Reading the interface between an antibody and a Vibrio DUF3283 protein

A proline flanked by two aspartates, just where a loop runs into a helix, marks the site explored here on a DUF3283 family protein from Vibrio. The binder was an antibody Fv, with its heavy chain (HC) and light chain (LC) each numbered sequentially. None of these antibodies was made or assayed, so every structure and binding effect is a computed prediction.

Target sequence: MSINLSTLPAKDKNKIELDKQASFLVWKLREAKASPEEITRSADKIQDPDERSMFLESIAKYKRIMGLG

Starting antibody: VH: QVQLVQSGAEVKKPGSSVKVSCKASGYNPDIPVINWVRQAPGQGLEWMGRIFTLLGYIDYNGKFKGRVTITADKSTSTAYMELSSLRSEDTAVYYCAREKYSLNALAYWGQGTLVTVSS VL: DIVMTQTPLSLPVTPGEPASISCRSSKSLLKSNGIHALYWYLQKPGQSPQLLIYQASNRASGVPDRFSGSGSGTDFTLKISRVEAEDVGVYYCAQSLDIPFTFGGGTKVEIK

The predicted pose of the binder on its target:
Amino acid sequence: MSINLSTLPAKDKNKIELDKQASFLVWKLREAKASPEEITRSADKIQDPDERSMFLESIAKYKRIMGLG
Amino acid sequence: QVQLVQSGAEVKKPGSSVKVSCKASGYNPDIPVINWVRQAPGQGLEWMGRIFTLLGYIDYNGKFKGRVTITADKSTSTAYMELSSLRSEDTAVYYCAREKYSLNALAYWGQGTLVTVSS
Amino acid sequence: DIVMTQTPLSLPVTPGEPASISCRSSKSLLKSNGIHALYWYLQKPGQSPQLLIYQASNRASGVPDRFSGSGSGTDFTLKISRVEAEDVGVYYCAQSLDIPFTFGGGTKVEIK
């Protein structure tokens, strides 16, 4: 699970970090430790539109993997 | 492979609303992110907003301040844009375009829908 | 809003000759991850726009290698090494750094 982020290009580091954030949030949703509104609040905090897109794509991916829809 | 097919042209009066549809068809009809862009006659392109269809998250152009509503129906692979309180300045061709996450670019475009607002 | 300024507004060309289009943004389009949020589209007469170049310099699938994008920061260029008749239309640059996304005013390329 651990990747040395210091050796990856900057675009790959951001994608990995956003994917990890998305995975953790979806895990919290499945465990009833967060509400669906947290997805919107988290996305609103991501100012870069490309990074927001990456985050939302990852959320959708992990919701499917974890059986949330 | 992917085709975006939009609803037909409309003629509207000022003060009314229009709802334009954008349906994906072809091999992979998924519409994960749909953008709406308009083009007034003889003018350039103006971005109106985008919807992340699986989650219903929307980024709007604030210029349209409460007049635009963007929705999607995943079961029919169709996105919608509704513009209310129409003015003559809203006369334009309205395009939908499919965005690719990794490209963050408008890779596939619909054929456009002409909306004419006249009294 | 980020203002995108294109020059020239009109570009008459002779087939087989090079063409160059400039796009300037009111704000640097360089993201913290090293990518420029700059895109080029072509709208041929009577058609919808089509993507040519993404992230300043990458050709979209199916775009001939006579098209190339370059530039950084606030200054970007689209070059066509040898213009063909099918290249006529209006070229737009666009940015995706900030909401709302914005387009340049367009450059009409035509055969003289």

Residues labelled HC or LC belong to the antibody, and all others to the target. In the starting model, LC Ile99 and LC Phe101 rested against that proline, Pro49, while LC Lys31 formed salt bridges with Asp48 and Asp50. HC Arg50 hydrogen-bonded to Ser53 and the backbone of Pro49, and the rest of the second HC loop lay across the target's helices. Each mutant was compared with the baseline, the best design up to that point.

Replacing HC Asn104 with Thr improved predicted binding. The asparagine had simply leaned on Asp50, whereas the threonine hydrogen-bonded to it through both side chain and backbone, and also touched Pro49. Nearby, HC Glu99 gained a hydrogen bond to Ser53 and HC Ser102 one to Glu57, though LC Lys31 lost some contact with Asp50. A short, branched side chain probably held its hydroxyl well placed for the carboxylate. This mutant became the baseline.

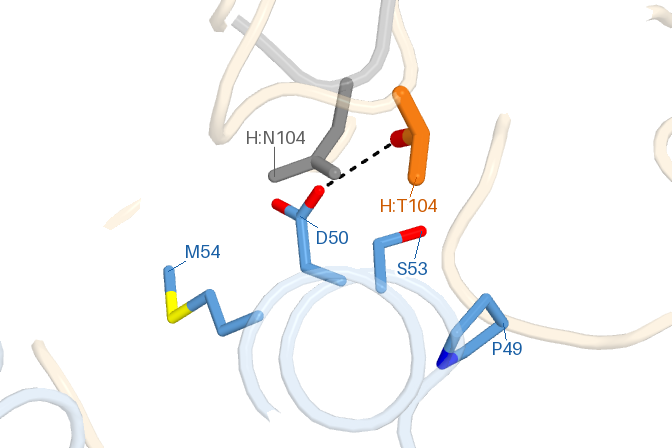
HC Asn104 to Thr beside Pro49, Asp50 and Ser53, with the old side chain gray, the new one orange and target residues blue. Throughout, dashed lines are the polar contacts of just the one model drawn; the discussion ignores those that don't recur across predictions.

The mutant combining HC Leu55 to Thr with HC Tyr57 to Ile was predicted to bind far worse, and no reliable complex emerged. The leucine had covered Leu56 and Ile59. The tyrosine had spread over Thr40, Ala43, Asp44, Arg52 and Leu56, hydrogen-bonding to Asp44. Shrinking both probably left this surface poorly covered.

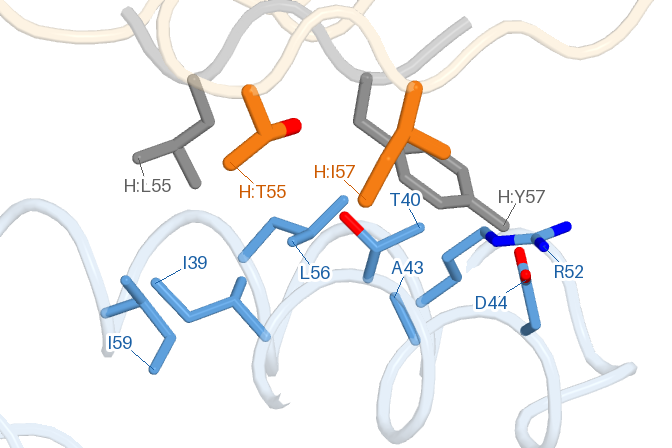
HC Leu55 to Thr and HC Tyr57 to Ile near Asp44, Arg52, Leu56 and Ile59.

With HC Phe52 to Thr and LC Ser96 to Leu, predicted binding fell sharply. The phenylalanine had lain against Ser53 and Leu56, while the serine only grazed Pro49. Losing the ring seems the likelier cause, but the mutant could not be placed with confidence and neither replacement was tried alone.

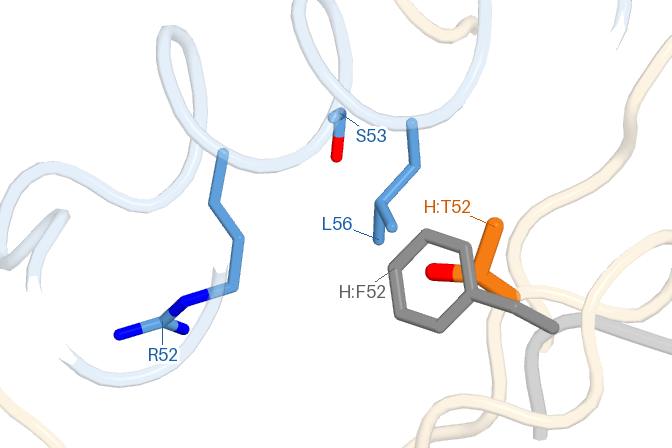
HC Phe52 to Thr beside Arg52, Ser53 and Leu56.

LC Ser96 to Phe together with LC Leu97 to Tyr gave a mutant predicted to bind better. Old and new side chains alike hardly reached Pro49, and HC Thr104 lost its contact with that proline, so the contacts do not explain the gain. The rings may have helped shape their own loop. Both were carried into the baseline.

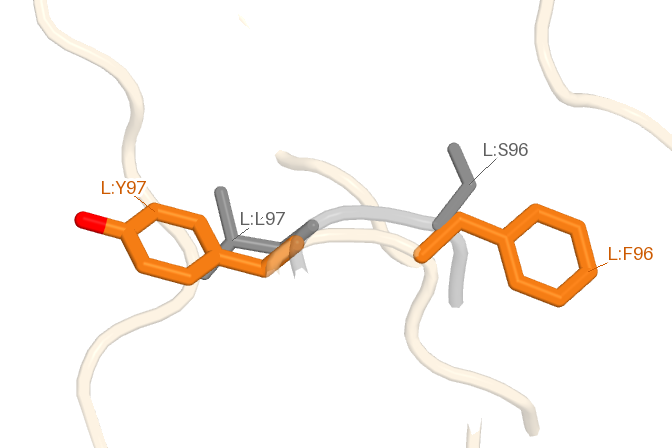
LC Ser96 to Phe and LC Leu97 to Tyr, with no target residue near enough to be drawn.

HC Tyr57 to Phe, on its own, greatly reduced predicted binding, and the model no longer settled on a dependable arrangement. Phenylalanine keeps the ring but lacks the hydroxyl that had bonded to Asp44. Since nothing else was replaced, the result suggests that this polar tip mattered as well as the ring's broad face.

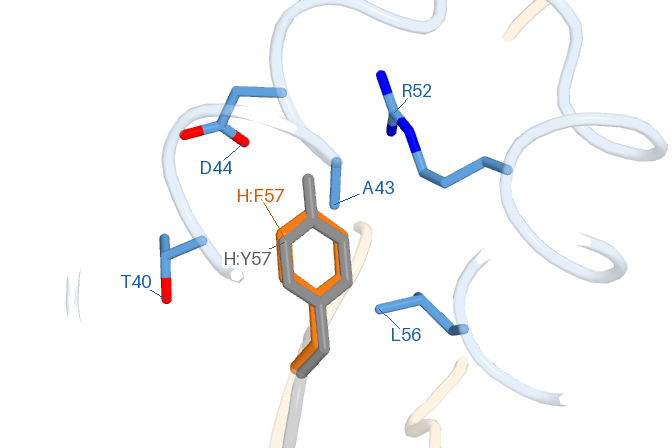
HC Tyr57 to Phe among Thr40, Ala43, Asp44, Arg52 and Leu56.

A mutant carrying HC Leu55 to Tyr and HC Ser102 to Glu was predicted to bind much worse. It yielded no trustworthy complex, so only the old contacts offer clues. Tyrosine may have been too bulky where leucine met Leu56 and Ile59, and glutamate may have been repelled by Glu57, which the serine had lightly touched.

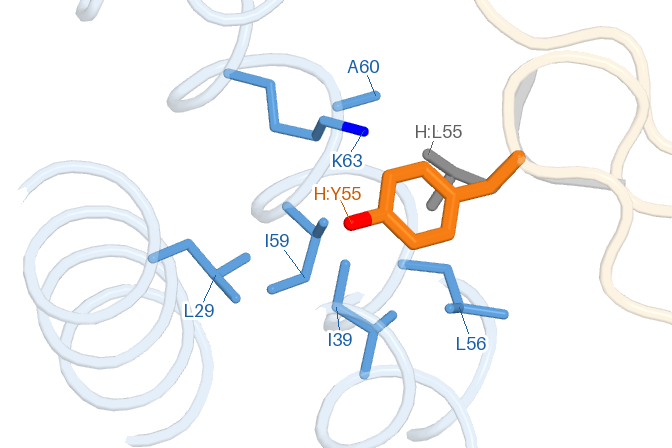
HC Leu55 to Tyr, laid onto the earlier design's pose, near Leu56, Ile59, Ala60 and Lys63.

Pairing LC Ile35 to Asn with LC Asp98 to Arg improved predicted binding. LC position 35 made no lasting contact in either form. The aspartate had only brushed Pro49, but the arginine lay against Gln47 and hydrogen-bonded to it. A long, positive side chain plausibly suits a loop next to the acidic Asp48 and Asp50, although the pairing left the credit unassigned. Both replacements joined the baseline.

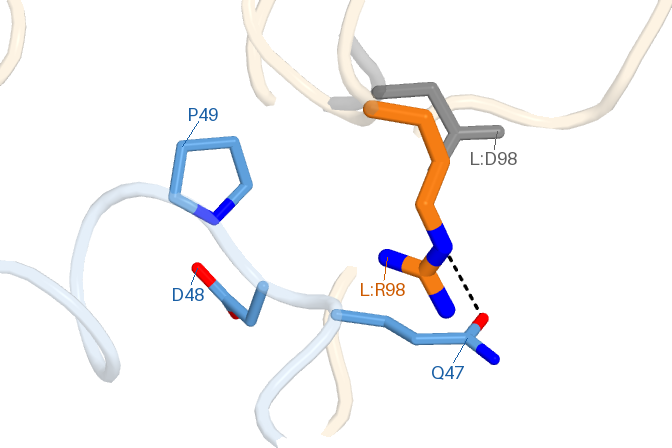
LC Asp98 to Arg beside Gln47, Asp48 and Pro49.

Predicted binding dropped steeply for HC Tyr57 to Phe combined with HC Thr104 back to Asn. In this baseline the tyrosine hydrogen-bonded to Arg52 as well as Asp44, and the threonine held Asp50. No convincing complex was found, in keeping with how each of these substitutes had compared earlier.

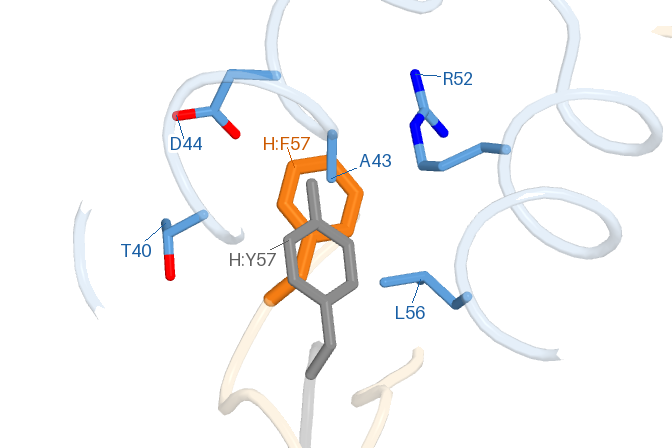
HC Tyr57 to Phe with Thr40, Ala43, Asp44, Arg52 and Leu56 around it.

HC Thr104 to Arg with LC Phe101 to Gly was also predicted to bind far worse, leaving the antibody's placement uncertain. Arginine might seem a natural partner for Asp50, but it may not have fitted where the compact threonine bonded. Glycine, meanwhile, removed the ring that had rested on Pro49. Either could account for the loss.

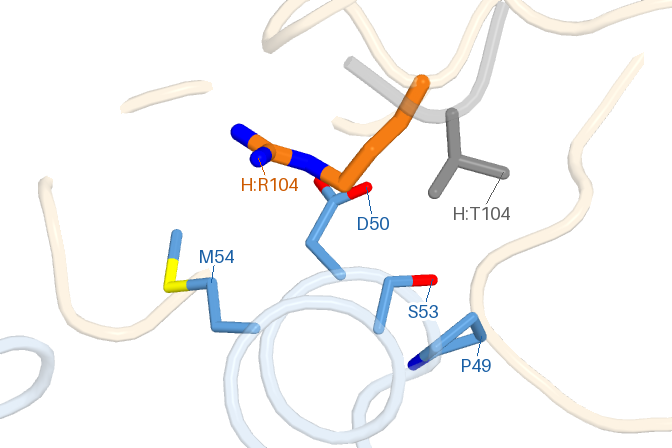
HC Thr104 to Arg, laid onto the earlier design's pose, near Pro49, Asp50, Ser53 and Met54.

When HC Tyr57 to Phe was joined by LC Arg98 back to Asp, predicted binding was strongly reduced. Here the complex could be inspected. The phenylalanine covered much the same surface as the tyrosine but made no hydrogen bond to Asp44 or Arg52, and the aspartate lost the hold on Gln47. Keeping the packing was apparently not enough.

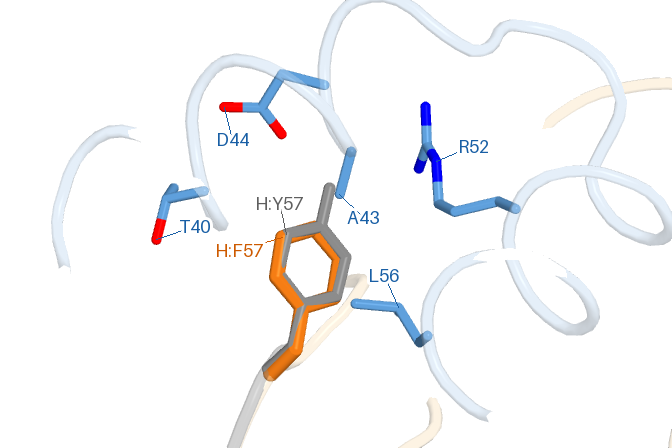
HC Tyr57 to Phe shown against Thr40, Ala43, Asp44, Arg52 and Leu56.

The mutant with HC Tyr57 to Ile and HC Thr104 to Asp was predicted to bind much worse and gave no credible complex. Isoleucine offered neither the ring nor the hydroxyl that had engaged Asp44 and Arg52. Aspartate put a negative charge where threonine had bonded to Asp50, which probably added repulsion.

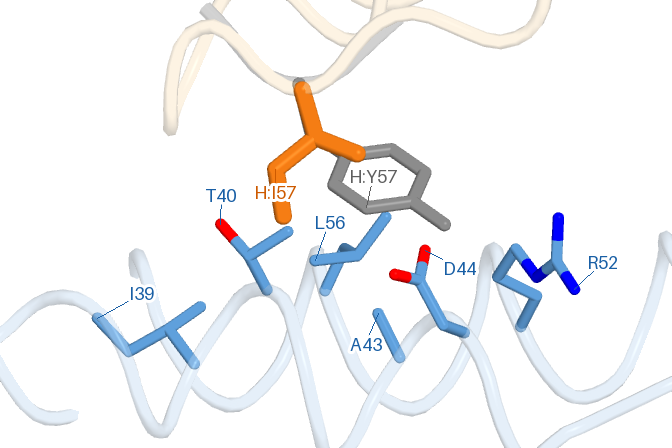
HC Tyr57 to Ile, laid onto the earlier design's pose, near Thr40, Asp44, Arg52 and Leu56.

The single replacement HC Asp59 to Pro caused a large fall in predicted binding. The aspartate had formed a salt bridge with Arg52, which the proline scarcely reached. HC Arg50 also lost its bond to the Pro49 backbone, and LC Ile99 came away from that residue. Proline may therefore have disturbed the local backbone as well as removing a useful charge.

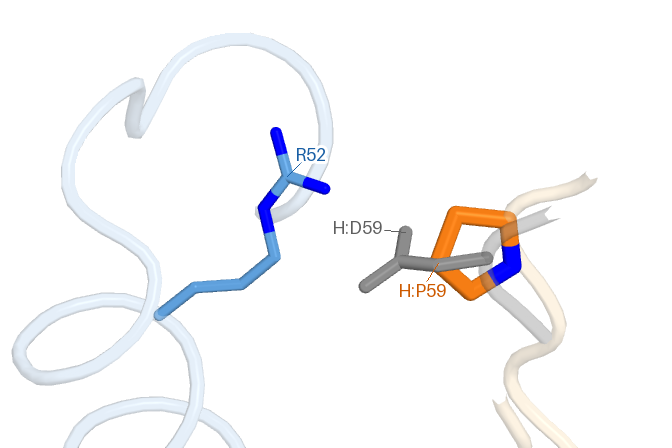
HC Asp59 to Pro beside Arg52.

HC Tyr57 to Phe alongside LC Phe96 to Arg reduced predicted binding. The ring again kept its packing without the hydrogen bonds. The arginine made a new salt bridge with Asp50, but HC Thr104 stopped hydrogen-bonding to that residue, and HC Ser102 let go of Glu57. The drop was milder than in the earlier HC Phe57 mutants, so the bridge may have partly compensated, even while displacing an existing partner.

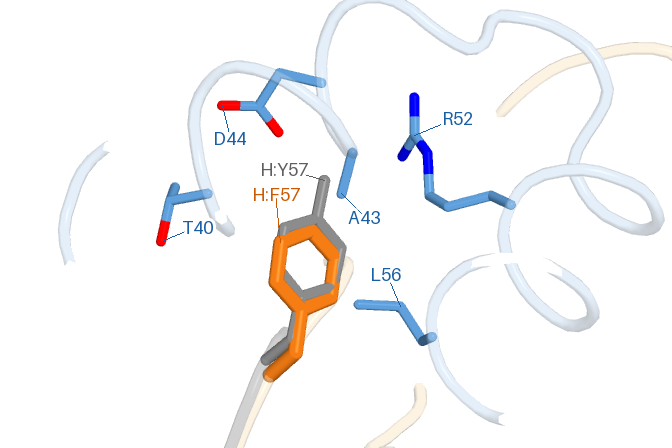
HC Tyr57 to Phe next to Thr40, Ala43, Asp44, Arg52 and Leu56.

With HC Tyr57 to His and HC Tyr101 to Leu, the antibody was predicted to bind worse. The smaller histidine ring kept only Thr40 and Leu56 and made no hydrogen bonds, while the leucine lost a faint contact with Glu57. HC Asp59 now lay near the like-charged Asp44, and bonds to Ser53 and Glu57 disappeared, suggesting a wider shift in the interface.

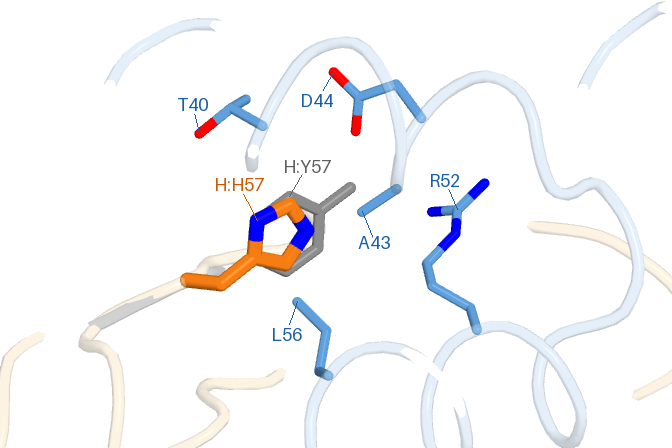
HC Tyr57 to His near Thr40, Ala43, Asp44, Arg52 and Leu56.

LC Phe96 to Thr plus LC Arg98 to Asp reduced predicted binding markedly. The threonine only skimmed Pro49 and Asp50, the aspartate gave up Gln47, and HC Tyr57 lost its bond to Arg52. Added contacts from HC Glu99 and HC Thr104 did not make up the difference. This fitted a preference for arginine at LC position 98, though the missing ring may also have counted.

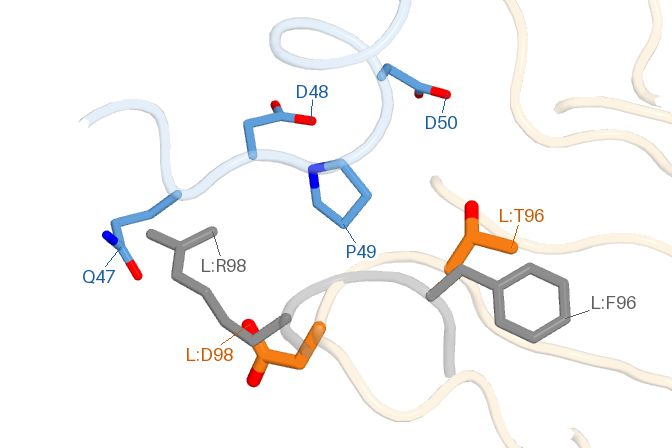
LC Arg98 to Asp and LC Phe96 to Thr near Gln47, Asp48, Pro49 and Asp50.

The mutant bearing HC Asp59 to Glu and LC Asn33 to Asp was predicted to bind worse. Both kept their partners, the glutamate bridging to Arg52 and the aspartate resting on Lys11, though without forming a salt bridge there. However, HC Tyr57 lost its bond to Arg52 and LC Ile99 left Pro49. The longer glutamate may have nudged its neighbours out of place.

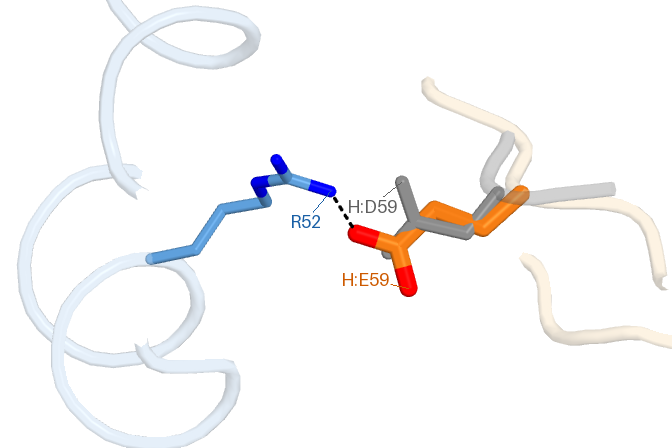
HC Asp59 to Glu beside Arg52.

For HC Tyr57 to Gln with LC Arg98 to Gln, predicted binding was greatly reduced. HC Gln57 still hydrogen-bonded to Asp44, but of the surface the ring had covered it kept only Leu56. LC Gln98 did not engage Gln47, and HC Arg50 ended up near the like-charged Arg52. A bond to Asp44 without the ring seemed insufficient, although the LC replacement may share the blame.

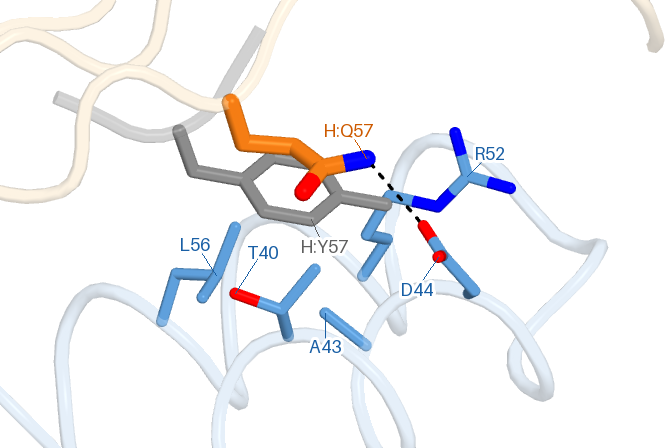
HC Tyr57 to Gln among Thr40, Ala43, Asp44, Arg52 and Leu56.

The best design overall carried HC Asn104 to Thr, LC Ile35 to Asn, LC Ser96 to Phe, LC Leu97 to Tyr and LC Asp98 to Arg. It was predicted to bind far better than the starting antibody, with a confidently modelled interface.

Final antibody: VH: QVQLVQSGAEVKKPGSSVKVSCKASGYNPDIPVINWVRQAPGQGLEWMGRIFTLLGYIDYNGKFKGRVTITADKSTSTAYMELSSLRSEDTAVYYCAREKYSLTALAYWGQGTLVTVSS VL: DIVMTQTPLSLPVTPGEPASISCRSSKSLLKSNGNHALYWYLQKPGQSPQLLIYQASNRASGVPDRFSGSGSGTDFTLKISRVEAEDVGVYYCAQFYRIPFTFGGGTKVEIK

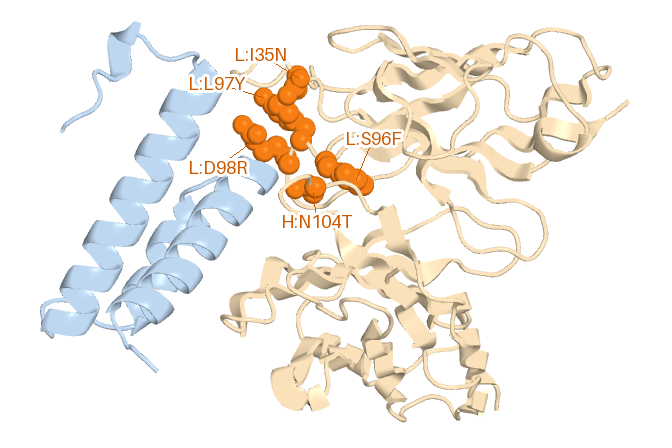
The whole final complex, with the target pale blue, the antibody pale orange and the side chains that differ from the start as orange spheres.

On the helical face of this target, the predictions favored tyrosine at HC position 57, with its ring over Thr40, Ala43, Arg52 and Leu56 and hydrogen bonds to Asp44 and Arg52. Beside it they favored a short acid, HC Asp59, for Arg52. HC Phe52 and HC Leu55 supplied hydrophobic cover around Leu56, though they were only ever replaced in pairs with other residues.

Around the proline, the predictions favored a small hydroxyl side chain, HC Thr104, for Asp50, and a long positive one, LC Arg98, reaching Gln47. The best model also kept LC Ile99 and LC Phe101 against Pro49, LC Lys31 at the flanking aspartates, and HC Arg50 bonded to the Pro49 backbone and Ser53. Aromatic rings at LC positions 96 and 97 were favored as a pair, for reasons the contacts left open.

The predictions argued against giving up either the ring or the hydroxyl of HC Tyr57, and against proline at HC position 59. With less certainty, they also disfavored acids facing the target's Asp48, Asp50 and Glu57, and the removal of hydrophobic cover from Pro49 or Leu56.